# Substitutions in a minibinder against a bacterial AAA+ ATPase domain-containing protein

Target sequence: MKNLNILITGSPGTGKTTLVRSLCHSLKDFNPAGFYTQEIREKGKRLGFELVSLDGPGMILAHTDLPGDFQVGRYGVDVSGFDRFLKRLRLDNTQTGLIVIDEIGKMECFSDNFAALVYTALDSPIPVLATVAAKGGGLITAVKKRPDVEVVELTLHNRNELAPELERRIRNFLS

Starting binder, 72 residues: FEADIRRAEELGREVAALPNPSKRAKRLVLFLGDNIRKAVRTGDPEDRAIYQRKARAEIEYLEKLLAEVAAQ

Folding the sequences together gives this model.
């Protein structure tokens, strides 16, 4: 009888977002709410990242063309836009059966509002499915240490089996 | 935290008194009881604070669900 908070870790490029999108599709009847990340590409070159909201407008989180004080690698991060995006999310609707956060990562951690949203979601009675950066301090480390969080590593060994396993667990919890 | 325990007991009785309580409401009463027990039993103050916040969030969620039922 415990709440279900699952954080998926794994090296970049292992398919964490693909796994999350697959689960959102297969669990759509439970009204997942939140967001996932997509790469912005032109002619095969990655230029940035956009957030896809499950229930509203998305936003460009990071891009090589974004100016300002917040940078991760070559990408400028639109922290104020991210804060506005977070205010539009409706995670506390009683019809919401699953909260989806892709990703708890370095870019998102520039926002204190994001940290607060993550803690509120993990404290809530609604199951959380999130991805979390493999490395990092602060919020990234703190969420992995919580007693109510299960960390699951996506690997090449389990990448084909993990989606149906997690779907079964989440569906059984929600049924 | 004692007030939260009393409110949890009241909510348990309120859900049990419903003619047709939802599966979600019944499950939340069970989660609430489990988090209260964990908060009382743990020796770790950081874990206790988490379980107490979870119990409070479950109380608020149950109150919202019950208000929606009453408003039908």

All structures and binding changes here come from computational prediction, not from measurement.

## F31Q and K64R

How does the F31Q/K64R mutant compare with the starting binder in predicted affinity? It outperforms it by a large margin and becomes the working design.

In binder helix 2, F31 rests against target M1, N3 and F173, whereas the smaller, polar Q31 only grazes them and P125. Binder R27 gains contact with target F173, and binder N35 a hydrogen bond to target N3. In helix 3, R64 keeps the lysine's hydrogen bond to the target's D92 backbone and its contact with T94. Removing the ring may let its neighbours settle closer, but neither substitution is tested alone.

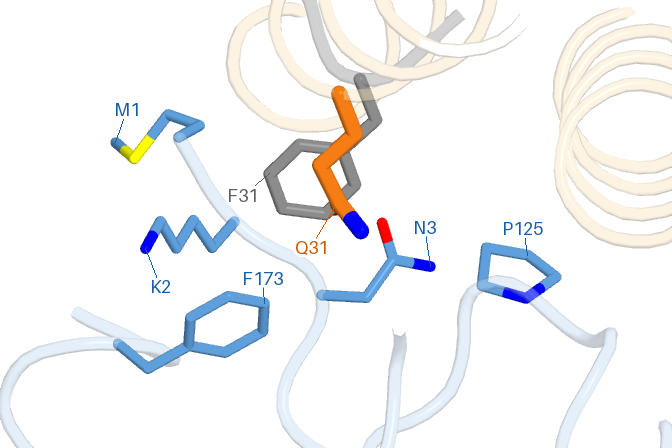
F31Q near target M1, K2, N3, P125 and F173, with the old side chain gray, the new one orange and target residues blue. In every panel, a dashed line is a polar contact in that particular model; the discussion ignores those that don't recur across predictions.

## D47H

Is the D47H mutant predicted to bind more strongly than the working design? Yes, and H47 is carried forward.

Both side chains sit in helix 3, against target P147, so the contacts alone do not explain the gain. Histidine may offer the proline a better surface, or shedding a negative charge near target D148 may help.

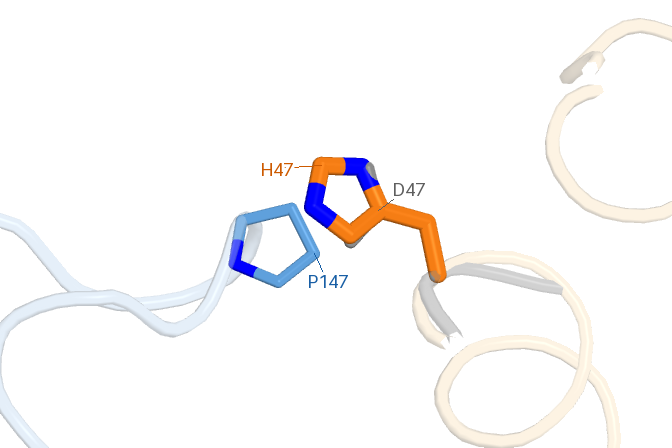
D47H beside target P147.

## Y61F

Briefly, what does Y61F do to predicted binding? It improves it, and F61 joins the working design.

The helix 3 tyrosine donates a hydrogen bond to the target's T94 backbone and lies against T94, P125 and I126. Phenylalanine gives up the bond but keeps all that packing. This largely nonpolar patch seems to favor the ring itself, and the hydroxyl may not repay the cost of leaving water.

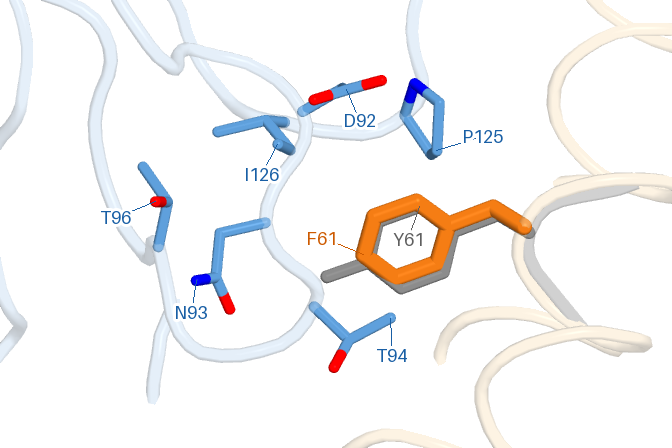
Y61F among target D92, N93, T94, T96, P125 and I126.

## V69L

Suppose someone claims that the V69L mutant binds better than the working design. Does the prediction agree? No, the two are about equal, and V69 stays.

Near the end of helix 3, neither valine nor leucine makes lasting contact with the target, so the extra carbon presumably has nothing to engage.

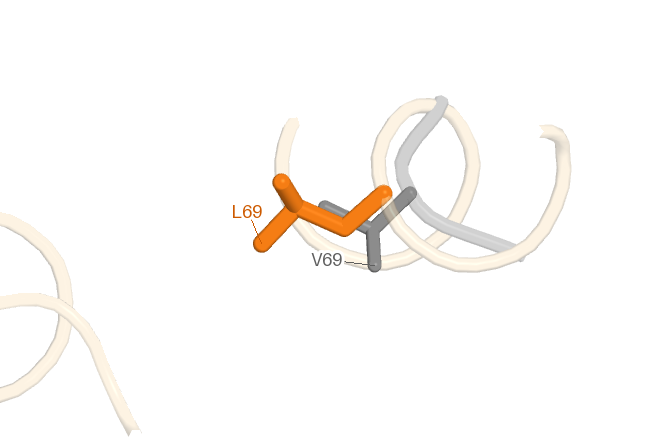
V69L, with no target residue close enough to be drawn.

## D34N and R53E

We need a binder at least as good as the working design. Does the D34N/R53E mutant clear that bar? No, its predicted binding falls short, and both substitutions are dropped.

In helix 3, R53 forms a salt bridge with target D123, despite lying near the positive target R146. E53 instead places a negative charge against D123. In helix 2, D34 brushes target K2, while N34 leans on target M1. Repulsion at D123 is a plausible cause, although D34N may contribute.

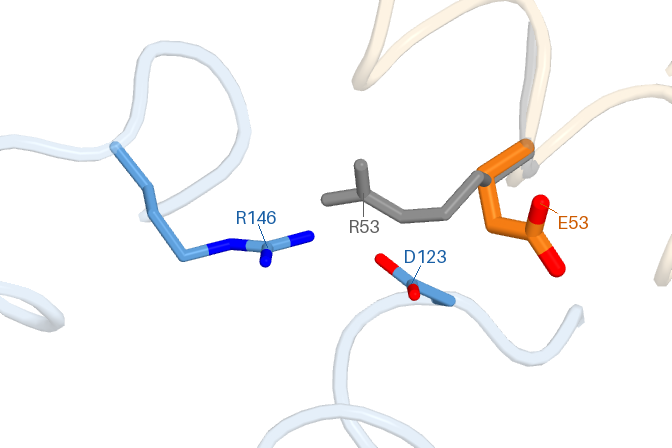
R53E beside target D123 and R146.

## D34E

Does D34E make the binder stick better to the target? No, predicted binding stays roughly where it was, and D34 is kept.

The longer acid trades a glancing contact with target K2 for an equally faint one with M1. With the charge preserved, side-chain length seems to matter little here.

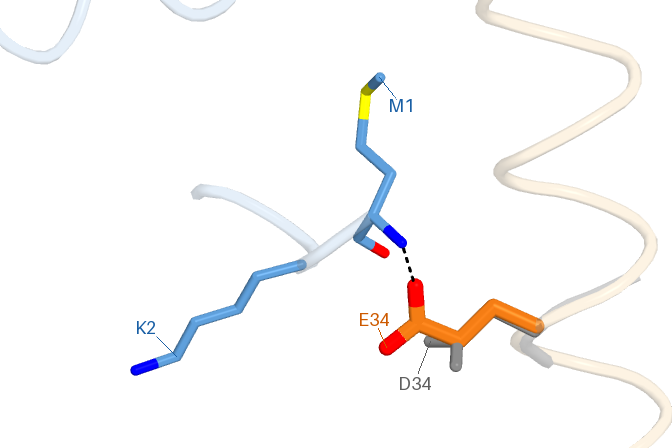
D34E near target M1 and K2.

## K38L

How does the K38L mutant compare with the working design in predicted affinity? It matches it closely, so K38 remains.

The helix 2 lysine only skims target K2 and N3, and leucine makes no persistent contact. Binder D34 picks up a hydrogen bond to the target's M1 backbone, without evident benefit. Position 38 appears peripheral.

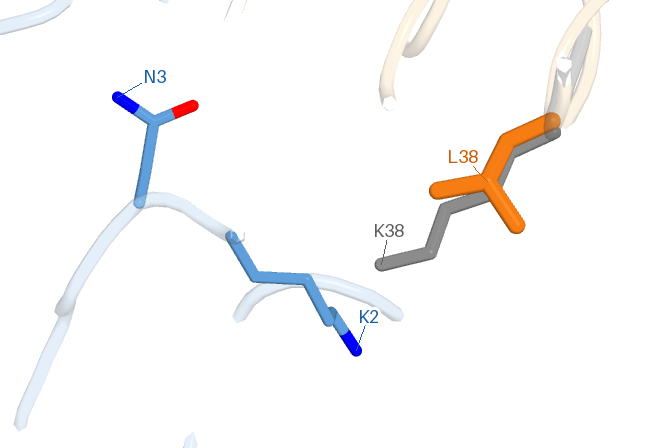
K38L near target K2 and N3.

## R53A and L65V

Is the R53A/L65V mutant predicted to bind more strongly? No, it appears comparable, and neither substitution is adopted.

In helix 3, A53 loses the salt bridge to target D123, while V65 sits more firmly on target T94 than leucine does. Binder Q31 gains hydrogen bonds to the target backbone at K2 and P125, and binder R24 loses one at T96. Gains and losses may cancel. Still, the salt bridge looks dispensable in this combination, suggesting that the D34N/R53E setback involves more than its loss.

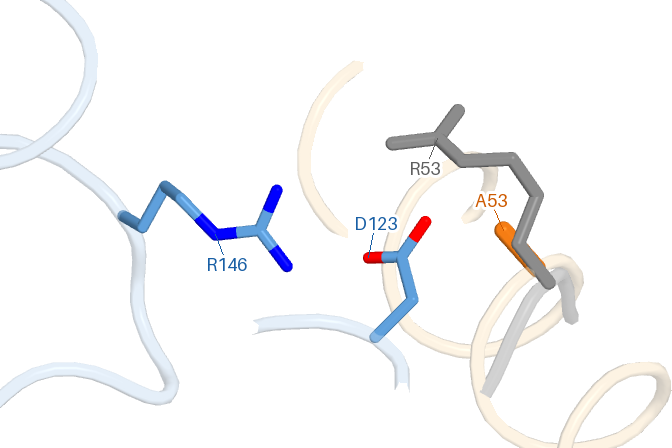
R53A beside target D123 and R146.

## D34P

In short, how does D34P affect predicted binding? It impairs it, and the working design keeps D34.

Proline presses on target M1 in place of the light touch on K2. It also lacks the backbone NH that a helix needs, so it may distort helix 2. Losing the negative charge near target K2 could matter too, since the tolerated glutamate preserves it and the asparagine in the weaker D34N/R53E mutant does not.

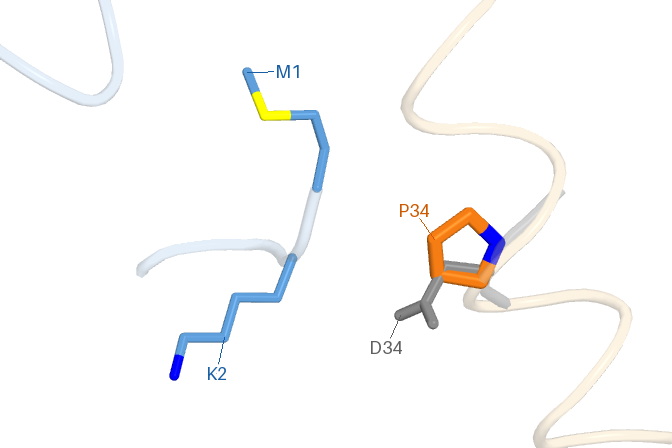
D34P near target M1 and K2.

## H47T

Would the prediction support a claim that the H47T mutant binds better? No, it is about equal, and H47 stays.

Threonine still rests on target P147, and binder Y51 adds contact with target D148. A ring is therefore apparently unnecessary at position 47. Histidine and threonine both lack aspartate's negative charge, which may be what counts.

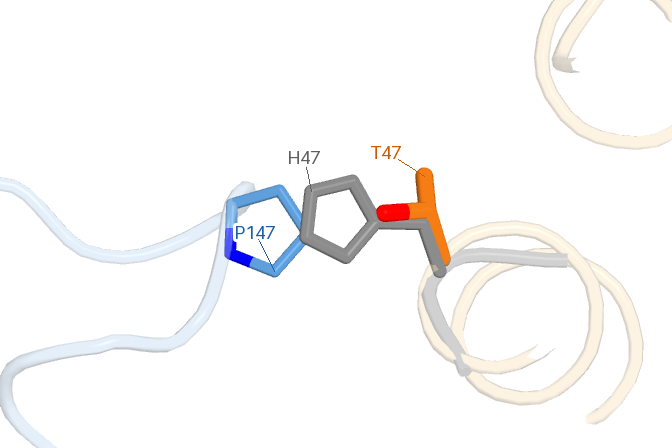
H47T beside target P147.

## N35D

Is the N35D mutant at least as good as the working design? Yes, it is predicted to surpass it, and D35 is carried forward.

In helix 2, N35 hydrogen-bonds to target N3, whereas D35 has no stable partner on the target. Binder K54 also lets go of N3. Meanwhile, binder Q31 gains a hydrogen bond to the target's P125 backbone, and binder L65 settles against target T94. The benefit may come from this reseating, since D35's own contacts do not explain it.

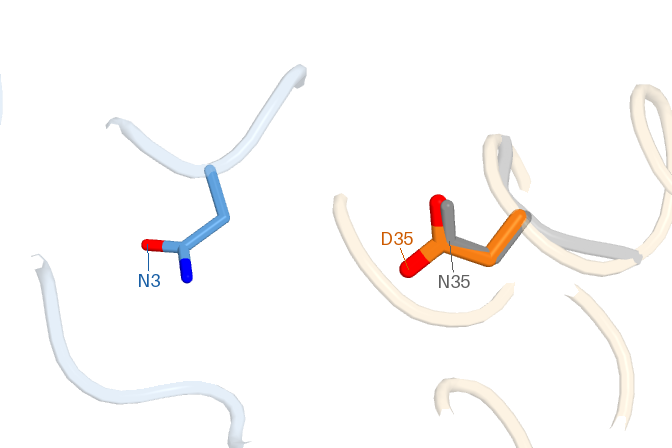
N35D near target N3.

## R27I and E68P

Do R27I and E68P help the binder hold the target? No, they make predicted binding worse and are discarded.

R27 reaches from helix 2 to target M1 and F173 and hydrogen-bonds to the L174 backbone. The shorter, nonpolar I27 keeps only M1. P68 loses the glutamate's hydrogen bond and packing with target T94, and may disturb the end of helix 3. New packing of binder L30 on target M1, and binder K54 on target N3, does not compensate. Either substitution, or both, could be responsible.

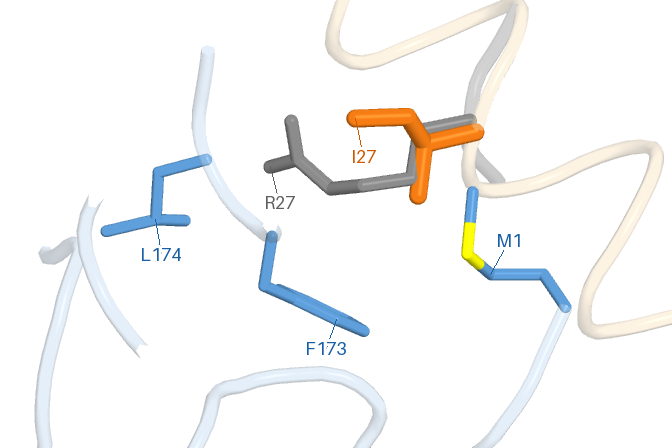
R27I near target M1, F173 and L174.

## L30F and K54F

How does the L30F/K54F mutant fare against the working design in predicted affinity? It falls far short, and both substitutions are rejected.

In the working design, the backbone of L30 in helix 2 hydrogen-bonds to that of target M1. K54, in helix 3, forms a salt bridge with target D148, hydrogen-bonds to the L122 backbone and lies against D123. The mutant yields no reliable bound arrangement, so its contacts are unknown. Phenylalanine cannot replace lysine's polar interactions in this acidic niche, but added bulk at position 30 could also interfere.

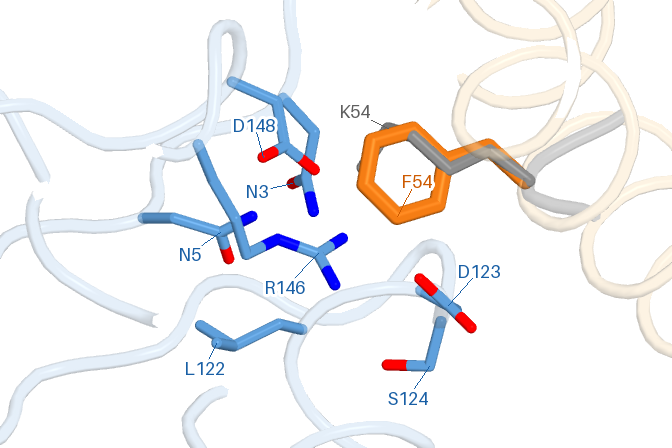
K54F, with the mutant overlaid on the working design's pose, among target N3, N5, L122, D123, S124, R146 and D148.

## I50F and F61L

Is the I50F/F61L mutant predicted to bind more strongly? No, it appears to bind much more weakly, and the working design is unchanged.

In helix 3, F50 keeps isoleucine's contacts with target R146 and P147 and adds D148, but binder H47 and Y51 both lose P147. L61 retains target T94 and P125 but misses I126. Binder Q31 loses its hydrogen bond to the target's P125 backbone, while binder D34 gains one to the M1 backbone. The ring at position 50 may displace its neighbours, though this pair alone cannot apportion the loss.

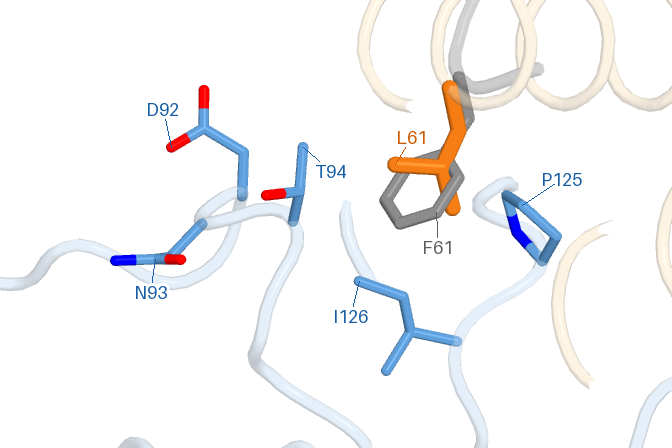
F61L, from the I50F/F61L mutant, near target D92, N93, T94, P125 and I126.

## F61L

What does F61L alone do to predicted binding? It impairs it, and F61 stays.

Leucine again fails to reach target I126, and new contact between binder K54 and target N3 does not make up for it. Tyrosine and phenylalanine both span this patch, so reach seems to matter as well as nonpolar character. The drop is smaller than with I50F/F61L, suggesting that I50F adds harm there.

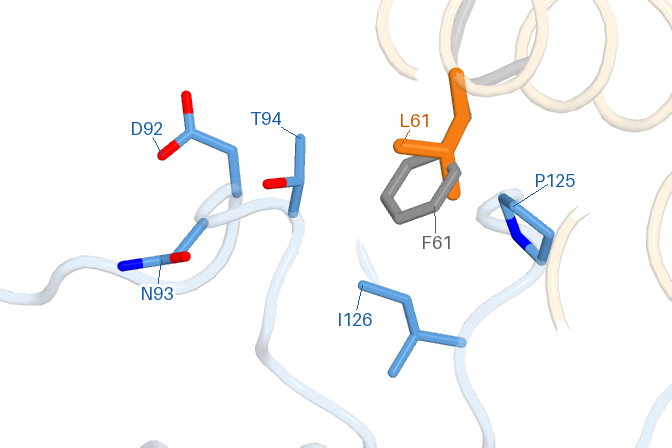
F61L alone near target D92, N93, T94, P125 and I126.

## What this target wants from a binder

The best design carries F31Q, N35D, D47H, Y61F and K64R. It is predicted to bind far better than the start, with a confidently modelled interface.

Final sequence: FEADIRRAEELGREVAALPNPSKRAKRLVLQLGDDIRKAVRTGDPEHRAIYQRKARAEIEFLERLLAEVAAQ

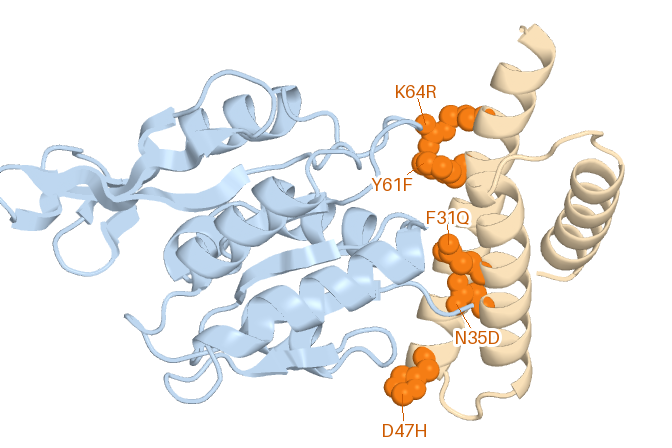
The final complex, with the target pale blue, the binder pale orange and side chains that differ from the start as orange spheres.

Along helix 3, the predictions favor phenylalanine at binder position 61, covering target T94, P125 and I126, over tyrosine or leucine. Binder R64, L65 and E68 surround the same T94. At target P147, they favor histidine or threonine over aspartate at position 47, alongside binder I50 and Y51. Binder K54 supplies a positive charge to target D148, while the R53 salt bridge appears less essential.

Along helix 2, the favored design uses long hydrogen-bond donors, R24, R27 and Q31, to reach the target backbone at T94 and T96, L174, and P125 respectively. Q31 shares credit for its gain with R64. Aspartate is preferred to asparagine at position 35, either acid serves at 34, and the substitutions at 38 and 69 make little difference.

The predictions argue against proline at position 34. With less certainty, because these appear only in pairs, they also discourage an acid at 53, asparagine at 34, isoleucine at 27, proline at 68, and phenylalanine at 30, 50 or 54.